The target was the pyridoxal phosphate homeostasis protein from Bacillota.

Target sequence: MMEKLSAEEFDRNLEEVQKRLKAALEKSGRSEDEVTLLAATKTVDPDTVNYAIDKGIKYVGENRMQELLSKYKLLKPVHSHFIGHLQTNKVKDIIDKVEMIESVHSLKLANEISKQAAAAKVQIDVLLEINIGNEETKSGFAPNAAENAVREIAKLPNIHIKGLMCIPPAADVPEDARKYFRNMYKLFLDIRGKNIDNSSMSVLSMGMSHDFDIAVSEGATLVRVGTSLFGKRNYNI

Starting minibinder sequence: MTERQRRLLELVRELEDLMEDENAALENLAAQFEEAVENGDEEAMREIYEQMLRAQGPNAERFARVLEEIREVL

The two are predicted to dock like this:
């Protein structure tokens, strides 16, 4: 059973996250408007999410389709992203409920998103998920396939590429993620410099609770923070 | 949907509920496992399960019961 986070605890967590974010931006010579803080809300009850929205959270992200569907009608107005692994047969259920899918991991998925967006008469923003660690079993585009994927996806109707996303290999020390963030930024700039029609490289989504300040220093424009905002869960195993 | 599929879906969703931000690799594999179960893809289910065992990351003990129950149903 998950313990509910108190308003006081959330307020302290948010203040600490905002302090870390500001420090990373200042150290990097970046302004505060260059990075979006997205609240990763998996396992967080709708009342707690709504409190976070009241406290200034503008962006939320859900990892699972079923949880998103159970919560979206209960939330106050907010920018909503899908940030977890998306199965092709679940696209129709979420296409009109999020403004961005950050986790496009294949051309097959992009084609389904385009199809379902057209059927629903919506435009959908996407990020391409990059397997930046080249982990054999992870989903996502290989870094050397990313440019071609952008070119192919840019041809699809009702879908708009806004940039890239990664979840780097797990590391015990947050600093070990820096090399992956740096490589993501290099790839992001390389693709941006190609000026591929019907695409943009304006969003680089990388960095989570224990490494988002490093990600900001390496060029992130969107950070996805869960635990640092909502706390650790009490697991009854 | 078969009873086995239903049970595996319940277990993998329970596994996902135990994960934190640092378990992102395991989370991605769990989502792929769920897809494999829904598709009835026996080879993929077993392959992904073995990958999940290797991708548990920190606090792996919290996943032990659920992963063992998945193994028993596989």
């Amino acid at each position: 059973m998950m313990e509910k986070l108190s308003a006081e605890e959330f307020d302290r967590n948010l203040e600490e996250v905002q302090k870390r974010l500001k420090a990373a931006l200042e150290k990097s010579g970046r302004s505060e408007d260059e990075v979006t803080l997205l609240a990763a809300t998996k396992t967080v009850d709708p009342d707690t999410v709504n409190y976070a929205i009241d406290k200034g959270i503008k962006y939320v992200g859900e990892n699972r389709m079923q949880e998103l569907l159970s919560k979206y009608k209960l939330l106050k107005p907010v920018h909503s992203h899908f940030i977890g692994h998306l199965q092709t047969n679940k696209v129709k259920d979420i296409i009109d409920k999020v403004e961005m899918i950050e986790s496009v991991h294949s051309l097959k998925l992009a084609n389904e998103i385009s199809k379902q967006a057209a059927a629903a008469k919506v435009q959908i923003d996407v990020l391409l998920e990059i397997n930046i660690g080249n982990e054999e079993t992870k989903s996502g585009f290989a870094p050397n396939a990313a440019e071609n994927a952008v070119r192919e996806i840019a041809k699809l109707p009702n879908i708009h590429i806004k940039g890239l996303m990664c979840i780097p290999p797990a590391a015990d020390v947050p600093e070990d993620a820096r090399k992956y963030f740096r490589n993501m930024y290099k790839l992001f700039l390389d693709i941006r410099g190609k000026n591929i029609d019907n695409s943009s490289m304006s969003v680089l989504s990388m960095g989570m609770s224990h490494d988002f300040d490093i990600a900001v220093s390496e060029g992130a424009t969107l950070v996805r923070v869960g635990t640092s905002l909502f706390g650790k869960r009490n697991y009854n195993i | 949907m078969t009873e086995r599929q239903r049970r595996l879906l319940e277990l993998v969703r329970e596994l996902e509920d135990l994960m934190e931000d640092e378990n992102a690799a395991l989370e991605n594999l769990a989502a792929q496992f769920e897809e494999a179960v829904e598709n009835g893809d026996e080879e993929a289910m077993r392959e992904i399960y073995e990958q999940m065992l290797r991708a548990q990351g920190p606090n792996a003990e919290r996943f032990a019961r659920v992963l063992e129950e998945i193994r028993e149903v596989l």

All structures and binding outcomes described here were computed, and none was tested by experiment.

## Mutant 1: N28H and E35R

The edits N28H and E35R sent computed binding far below that of the starting design, which remained the incumbent. Both sites lay in binder helix 2, where N28 had grazed target H85, E129 and I167, and E35 had rested against target Q87. The mutant could not be placed reliably on the target, and the loss could not be assigned to either edit alone.

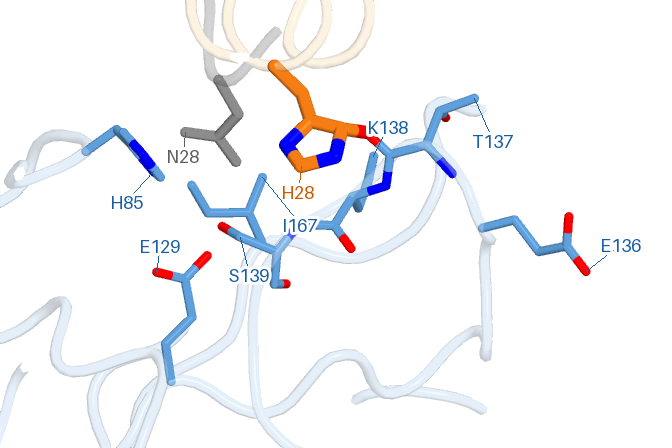
The N28H edit near target H85, E129 and I167, with the old side chain in gray, the new one in orange and target residues in blue. In every panel, a dashed line is a polar contact in that particular model; the discussion ignores those that don't recur across predictions.

## Mutant 2: L29A and E38V

Combining L29A and E38V in helix 2 was predicted to be highly deleterious, and neither edit was kept. Binder L29 had made no consistent target contact, and E38 had only brushed target Q87, N89 and K90. These sparse contacts did not explain why the mutant lacked a credible binding mode. Shortening the leucine may have loosened the binder's own core, and valine is a poorer helix former than glutamate.

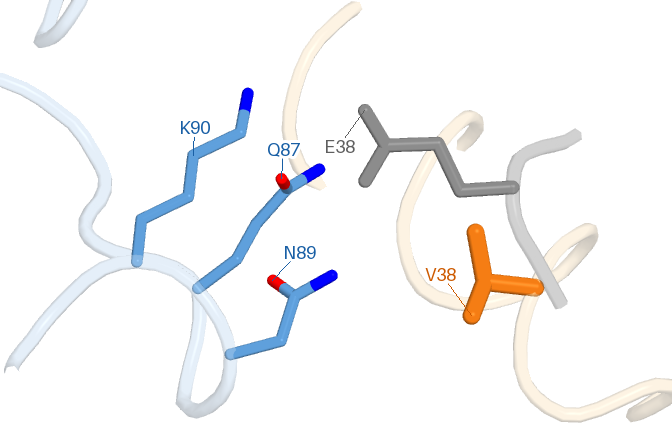
The E38V edit with target Q87, N89 and K90.

## Mutant 3: E16M and E20D

With E16M and E20D, the binder was predicted to bind far more tightly, and this mutant became the incumbent. In helix 1, E16 had formed a salt bridge with target R64, whereas M16 only skimmed target R64 and R233. In the following loop, E20 had engaged target K232, R233 and Y235, while the shorter D20 kept just the hydrogen bond to Y235. Binder L18 also lost its contacts with Y235. Since interactions were mainly lost, the contacts did not account for the gain, and neither edit could be credited separately.

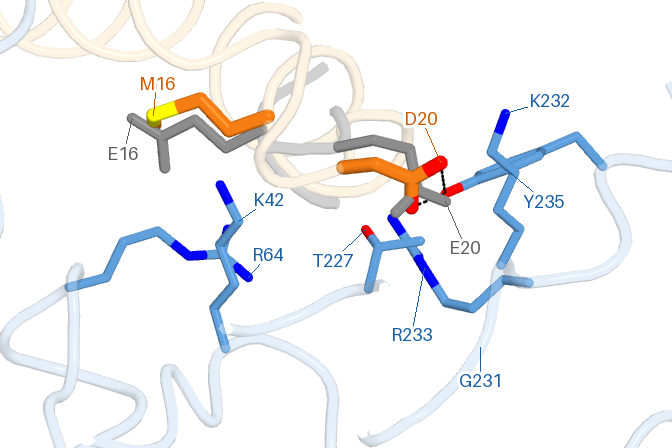
The E16M and E20D edits with target R64, K232, R233 and Y235.

## Mutant 4: E22Y

The calculation strongly disfavored E22Y. In the incumbent, loop residue E22 lay against target H210, hydrogen-bonded to it and formed a salt bridge with target K232. No dependable complex was obtained with tyrosine, which suggested that a bulky, neutral ring could not stand in for the carboxylate beside this lysine.

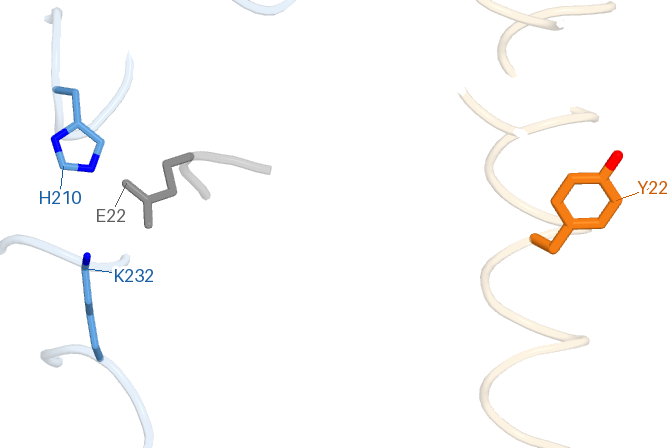
The E22Y edit superimposed on the incumbent's pose, with target H210 and K232.

## Mutant 5: Q32R

Q32R lowered computed binding and was not retained. Binder Q32, in helix 2, had packed against target H85 and S139. Arginine kept the H85 contact, reached target T137 and K138, and hydrogen-bonded to the T137 backbone. Elsewhere, however, binder D20 lost its hydrogen bond to target Y235, and binder E22 lost its hold on target H210. The longer side chain may have gained local contacts at the expense of the binder loop's fit.

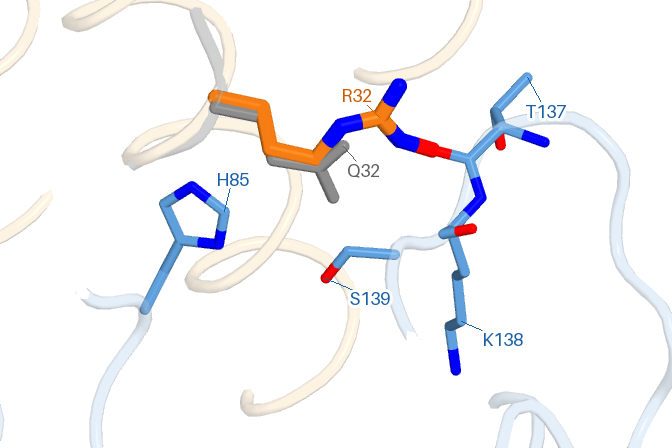
The Q32R edit with target H85, T137, K138 and S139.

## Mutant 6: E27K

The helix 2 edit E27K was predicted to be severely damaging. Binder E27 had formed a salt bridge with target K42 and a hydrogen bond with target N63, packing against both. The mutant had no well-defined position on the target, probably because reversing the charge turned attraction to K42 into repulsion.

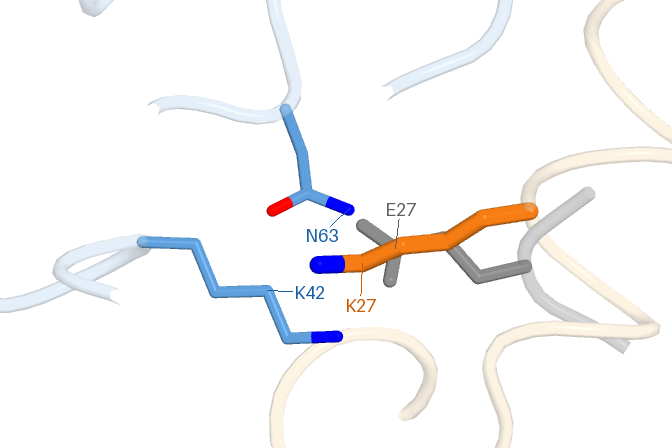
The E27K edit overlaid on the incumbent's pose, with target K42 and N63.

## Mutant 7: E34K

After E34K, also in helix 2, computed binding fell sharply. Binder E34 had made only glancing contact with target Q87, so direct contacts did not explain why the mutant's placement became uncertain. One possibility was that a positive charge was poorly suited to the neighborhood of target K90.

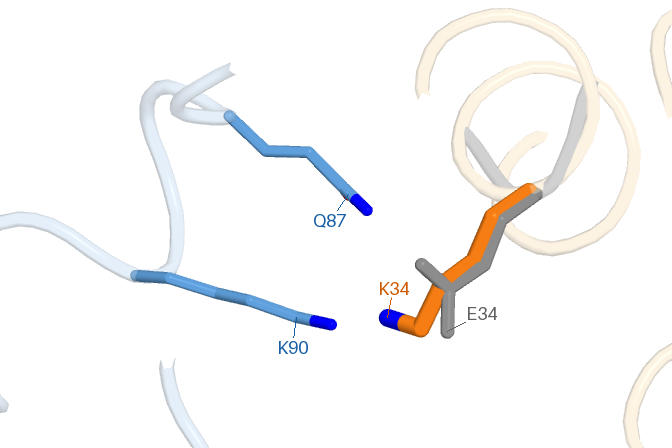
The E34K edit superimposed on the incumbent's pose, with target Q87 and K90.

## Mutant 8: E22H

The E22H mutant was predicted to bind much more weakly than the incumbent. The edit removed the loop carboxylate that had engaged target H210 and K232, and no reliable binding mode remained. Histidine is smaller than tyrosine and can form hydrogen bonds, so the similar result pointed to the missing negative charge as a likely common cause.

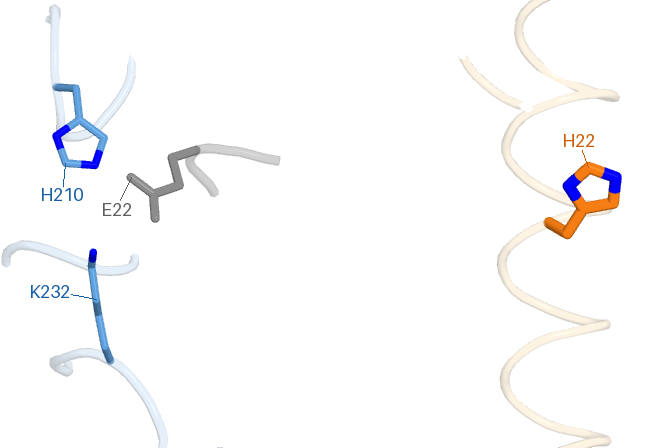
The E22H edit overlaid on the incumbent's pose, with target H210 and K232.

## Mutant 9: N28R

N28R was predicted to be beneficial and joined E16M and E20D in the incumbent. From helix 2, N28 had only lightly touched the target around H85 and E129. Arginine formed a salt bridge with target E129, hydrogen-bonded to the backbone of target I83 and lay along target G84 and H85. Its length and positive charge apparently suited an acidic site that asparagine could scarcely reach.

Elsewhere, binder D20 and Q32 gained hydrogen bonds to the backbones of target R233 and T137, respectively, and binder A24 met target I167. The salt bridge between binder E22 and target K232 was lost.

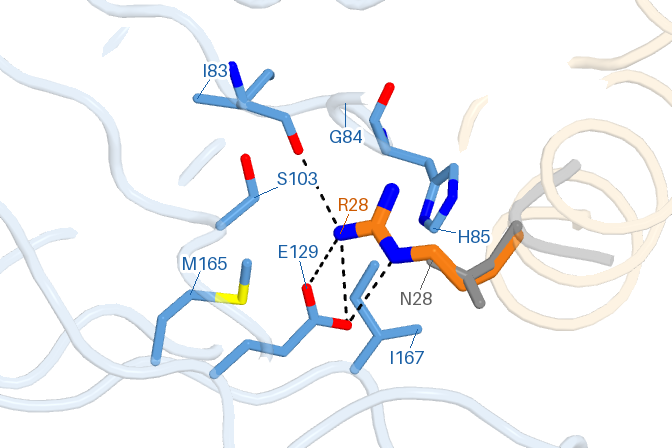
The N28R edit with target I83, G84, H85 and E129.

## Mutant 10: A24W and E27D

Together, A24W and E27D in helix 2 were heavily disfavored by the calculation, and the incumbent stood. Tryptophan kept alanine's contacts with target I167 and M208 and added target A170. Aspartate preserved the salt bridge to target K42 and gained one to R64, but lost the hydrogen bond to N63. Among other shifts, binder D21 and A25 no longer packed against target G226 and A170, respectively. The large ring may have displaced its neighbors, or the shorter acid may have fitted less well, but the two effects could not be separated.

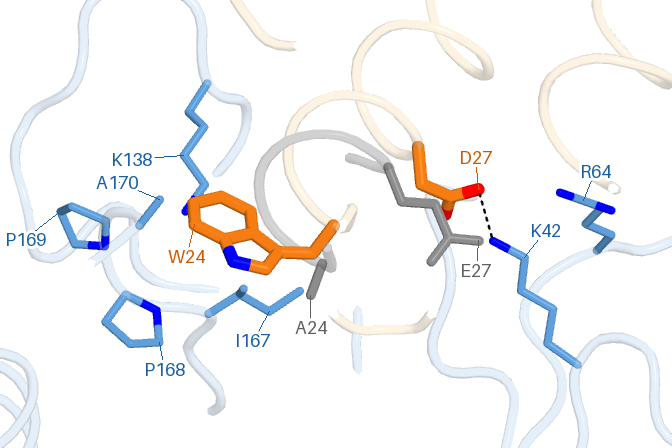
The A24W and E27D edits with target K42, R64, I167 and A170.

## Mutant 11: M19A

M19A raised computed binding and was carried forward. This loop position hydrogen-bonded to target K42 through its backbone both before and after the edit, so the bond did not require methionine. Binder M16, D17 and D20 gained packing against target R64, T43 and T227, respectively. Meanwhile, D20 lost its hydrogen bonds to target R233 and Y235, and binder D21 lost its packing against T227. Trimming a side chain with no evident target partner may have let the loop settle more favorably.

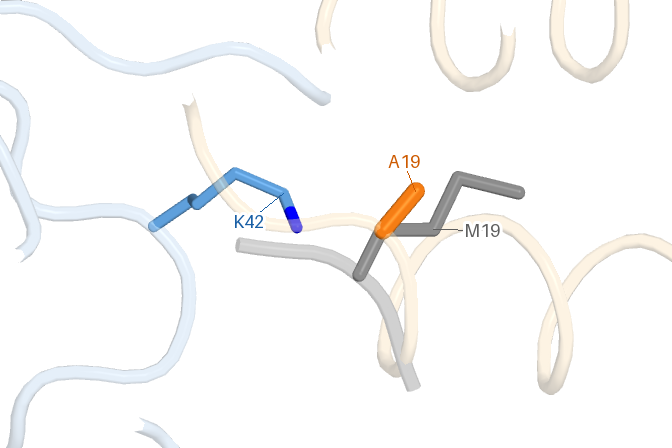
The M19A edit with target K42.

## Mutant 12: E27R

E27R was predicted to be strongly deleterious. In the new incumbent, E27 hydrogen-bonded to target N63, although its earlier salt bridge to target K42 was absent. Arginine, like lysine before it, yielded no trustworthy complex, suggesting that a long, positive side chain did not suit this part of the target.

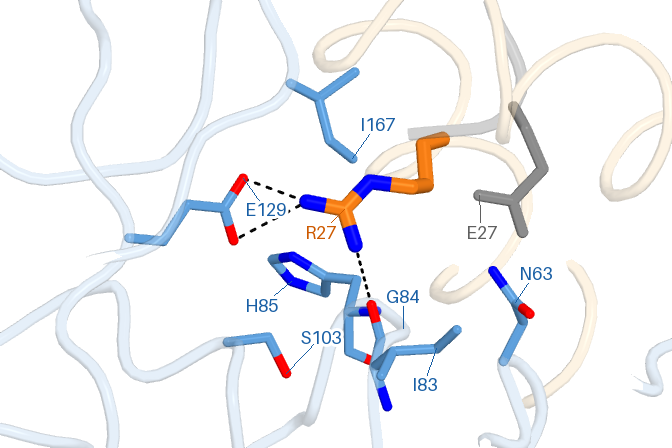
The E27R edit with target N63, H85 and E129.

## Mutant 13: E22V and P58R

The loop edits E22V and P58R drove computed binding steeply down. Binder E22 had packed against target H210 and paired with target K232, whereas P58 had merely grazed target A171. The mutant's placement was unresolved. Loss of the acid was consistent with the other results at position 22, but replacing a rigid proline could also have contributed.

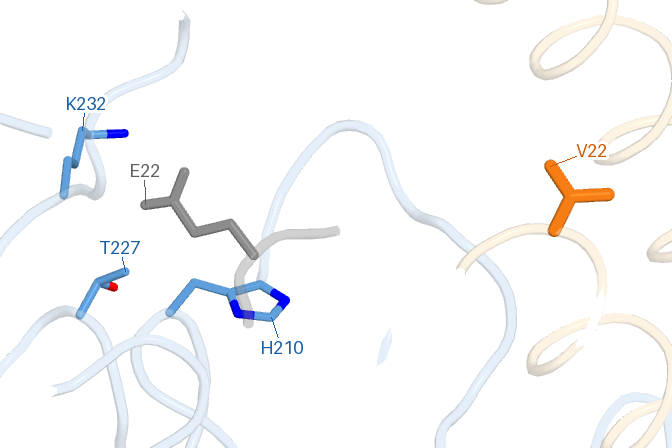
The E22V edit superimposed on the incumbent's pose, with target H210, T227 and K232.

## Mutant 14: R13E and R62V

The pair R13E and R62V was predicted to be neutral and was not adopted. In helix 1, R13 had hardly contacted target R64, while E13 formed a salt bridge with it. In helix 4, valine removed the positive charge that R62 had held near target K232, kept the packing against target Y235 and added I237. Binder D20 regained its hydrogen bond to Y235, and binder D17 lost contact with target T43. Seemingly better charge pairing thus brought no net computed gain, perhaps because solvent screened these charges.

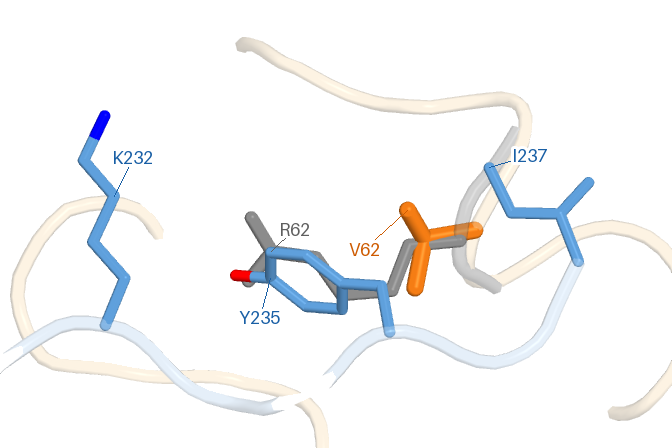
The R62V edit with target K232, Y235 and I237.

## Mutant 15: D21F and R62F

The mutant carrying D21F and R62F was predicted to bind far more weakly. Binder loop residue D21 had hydrogen-bonded to the backbones of target S209, G226 and T227 and to the S209 and T227 side chains. Phenylalanine could supply none of these bonds, and no convincing complex emerged. Because R62, beside target Y235, had been replaced without net cost in mutant 14, D21F was the likelier cause, although neither edit was tested alone.

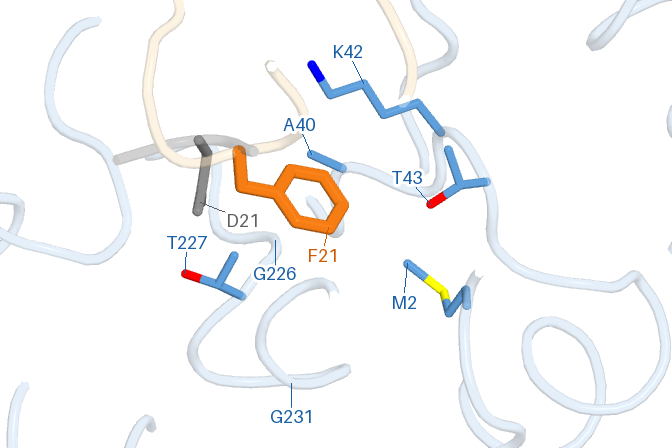
The D21F edit with target K42, T43, G226 and T227.

## Overall best design and target preferences

The best design was mutant 11, which carried E16M, M19A, E20D and N28R. Its complex was modelled with confidence, and it was predicted to bind far more tightly than the starting design.

Final sequence: MTERQRRLLELVRELMDLADDENAALERLAAQFEEAVENGDEEAMREIYEQMLRAQGPNAERFARVLEEIREVL

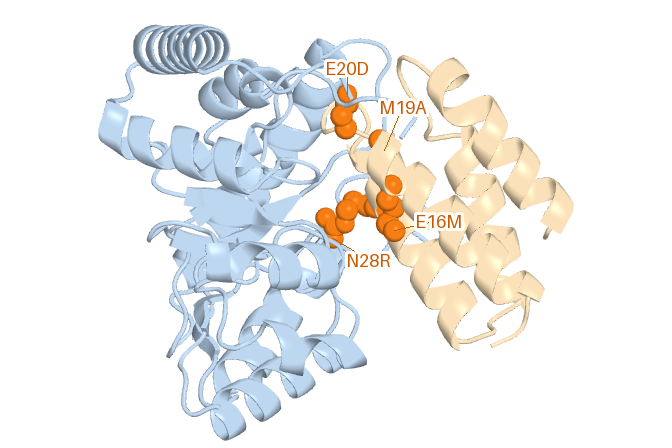
The whole final complex, with the target in pale blue, the binder in pale orange and side chains that differ from the start as orange spheres.

The predictions favored an interface carried by an acidic loop and helix 2 of the binder. In the loop, aspartate at 21 supplied hydrogen bonds to target S209, G226 and T227, and glutamate at 22 faced target H210 and K232. In helix 2, the calculation favored glutamate at 27 beside target N63 and K42, arginine at 28 reaching target E129, and glutamine over arginine at 32 near target H85 and S139. Alanine was preferred to methionine at binder position 19, while binder M16 and D20 were favored as a pair.

The predictions argued against removing the acid at binder position 22 or placing a positive charge at 27, 32 or 34. Large aromatic residues at 21 and 24 also appeared unfavorable, though that evidence came only from paired edits. Sparse target contact did not make a position safe to change, and added contacts did not by themselves raise computed binding.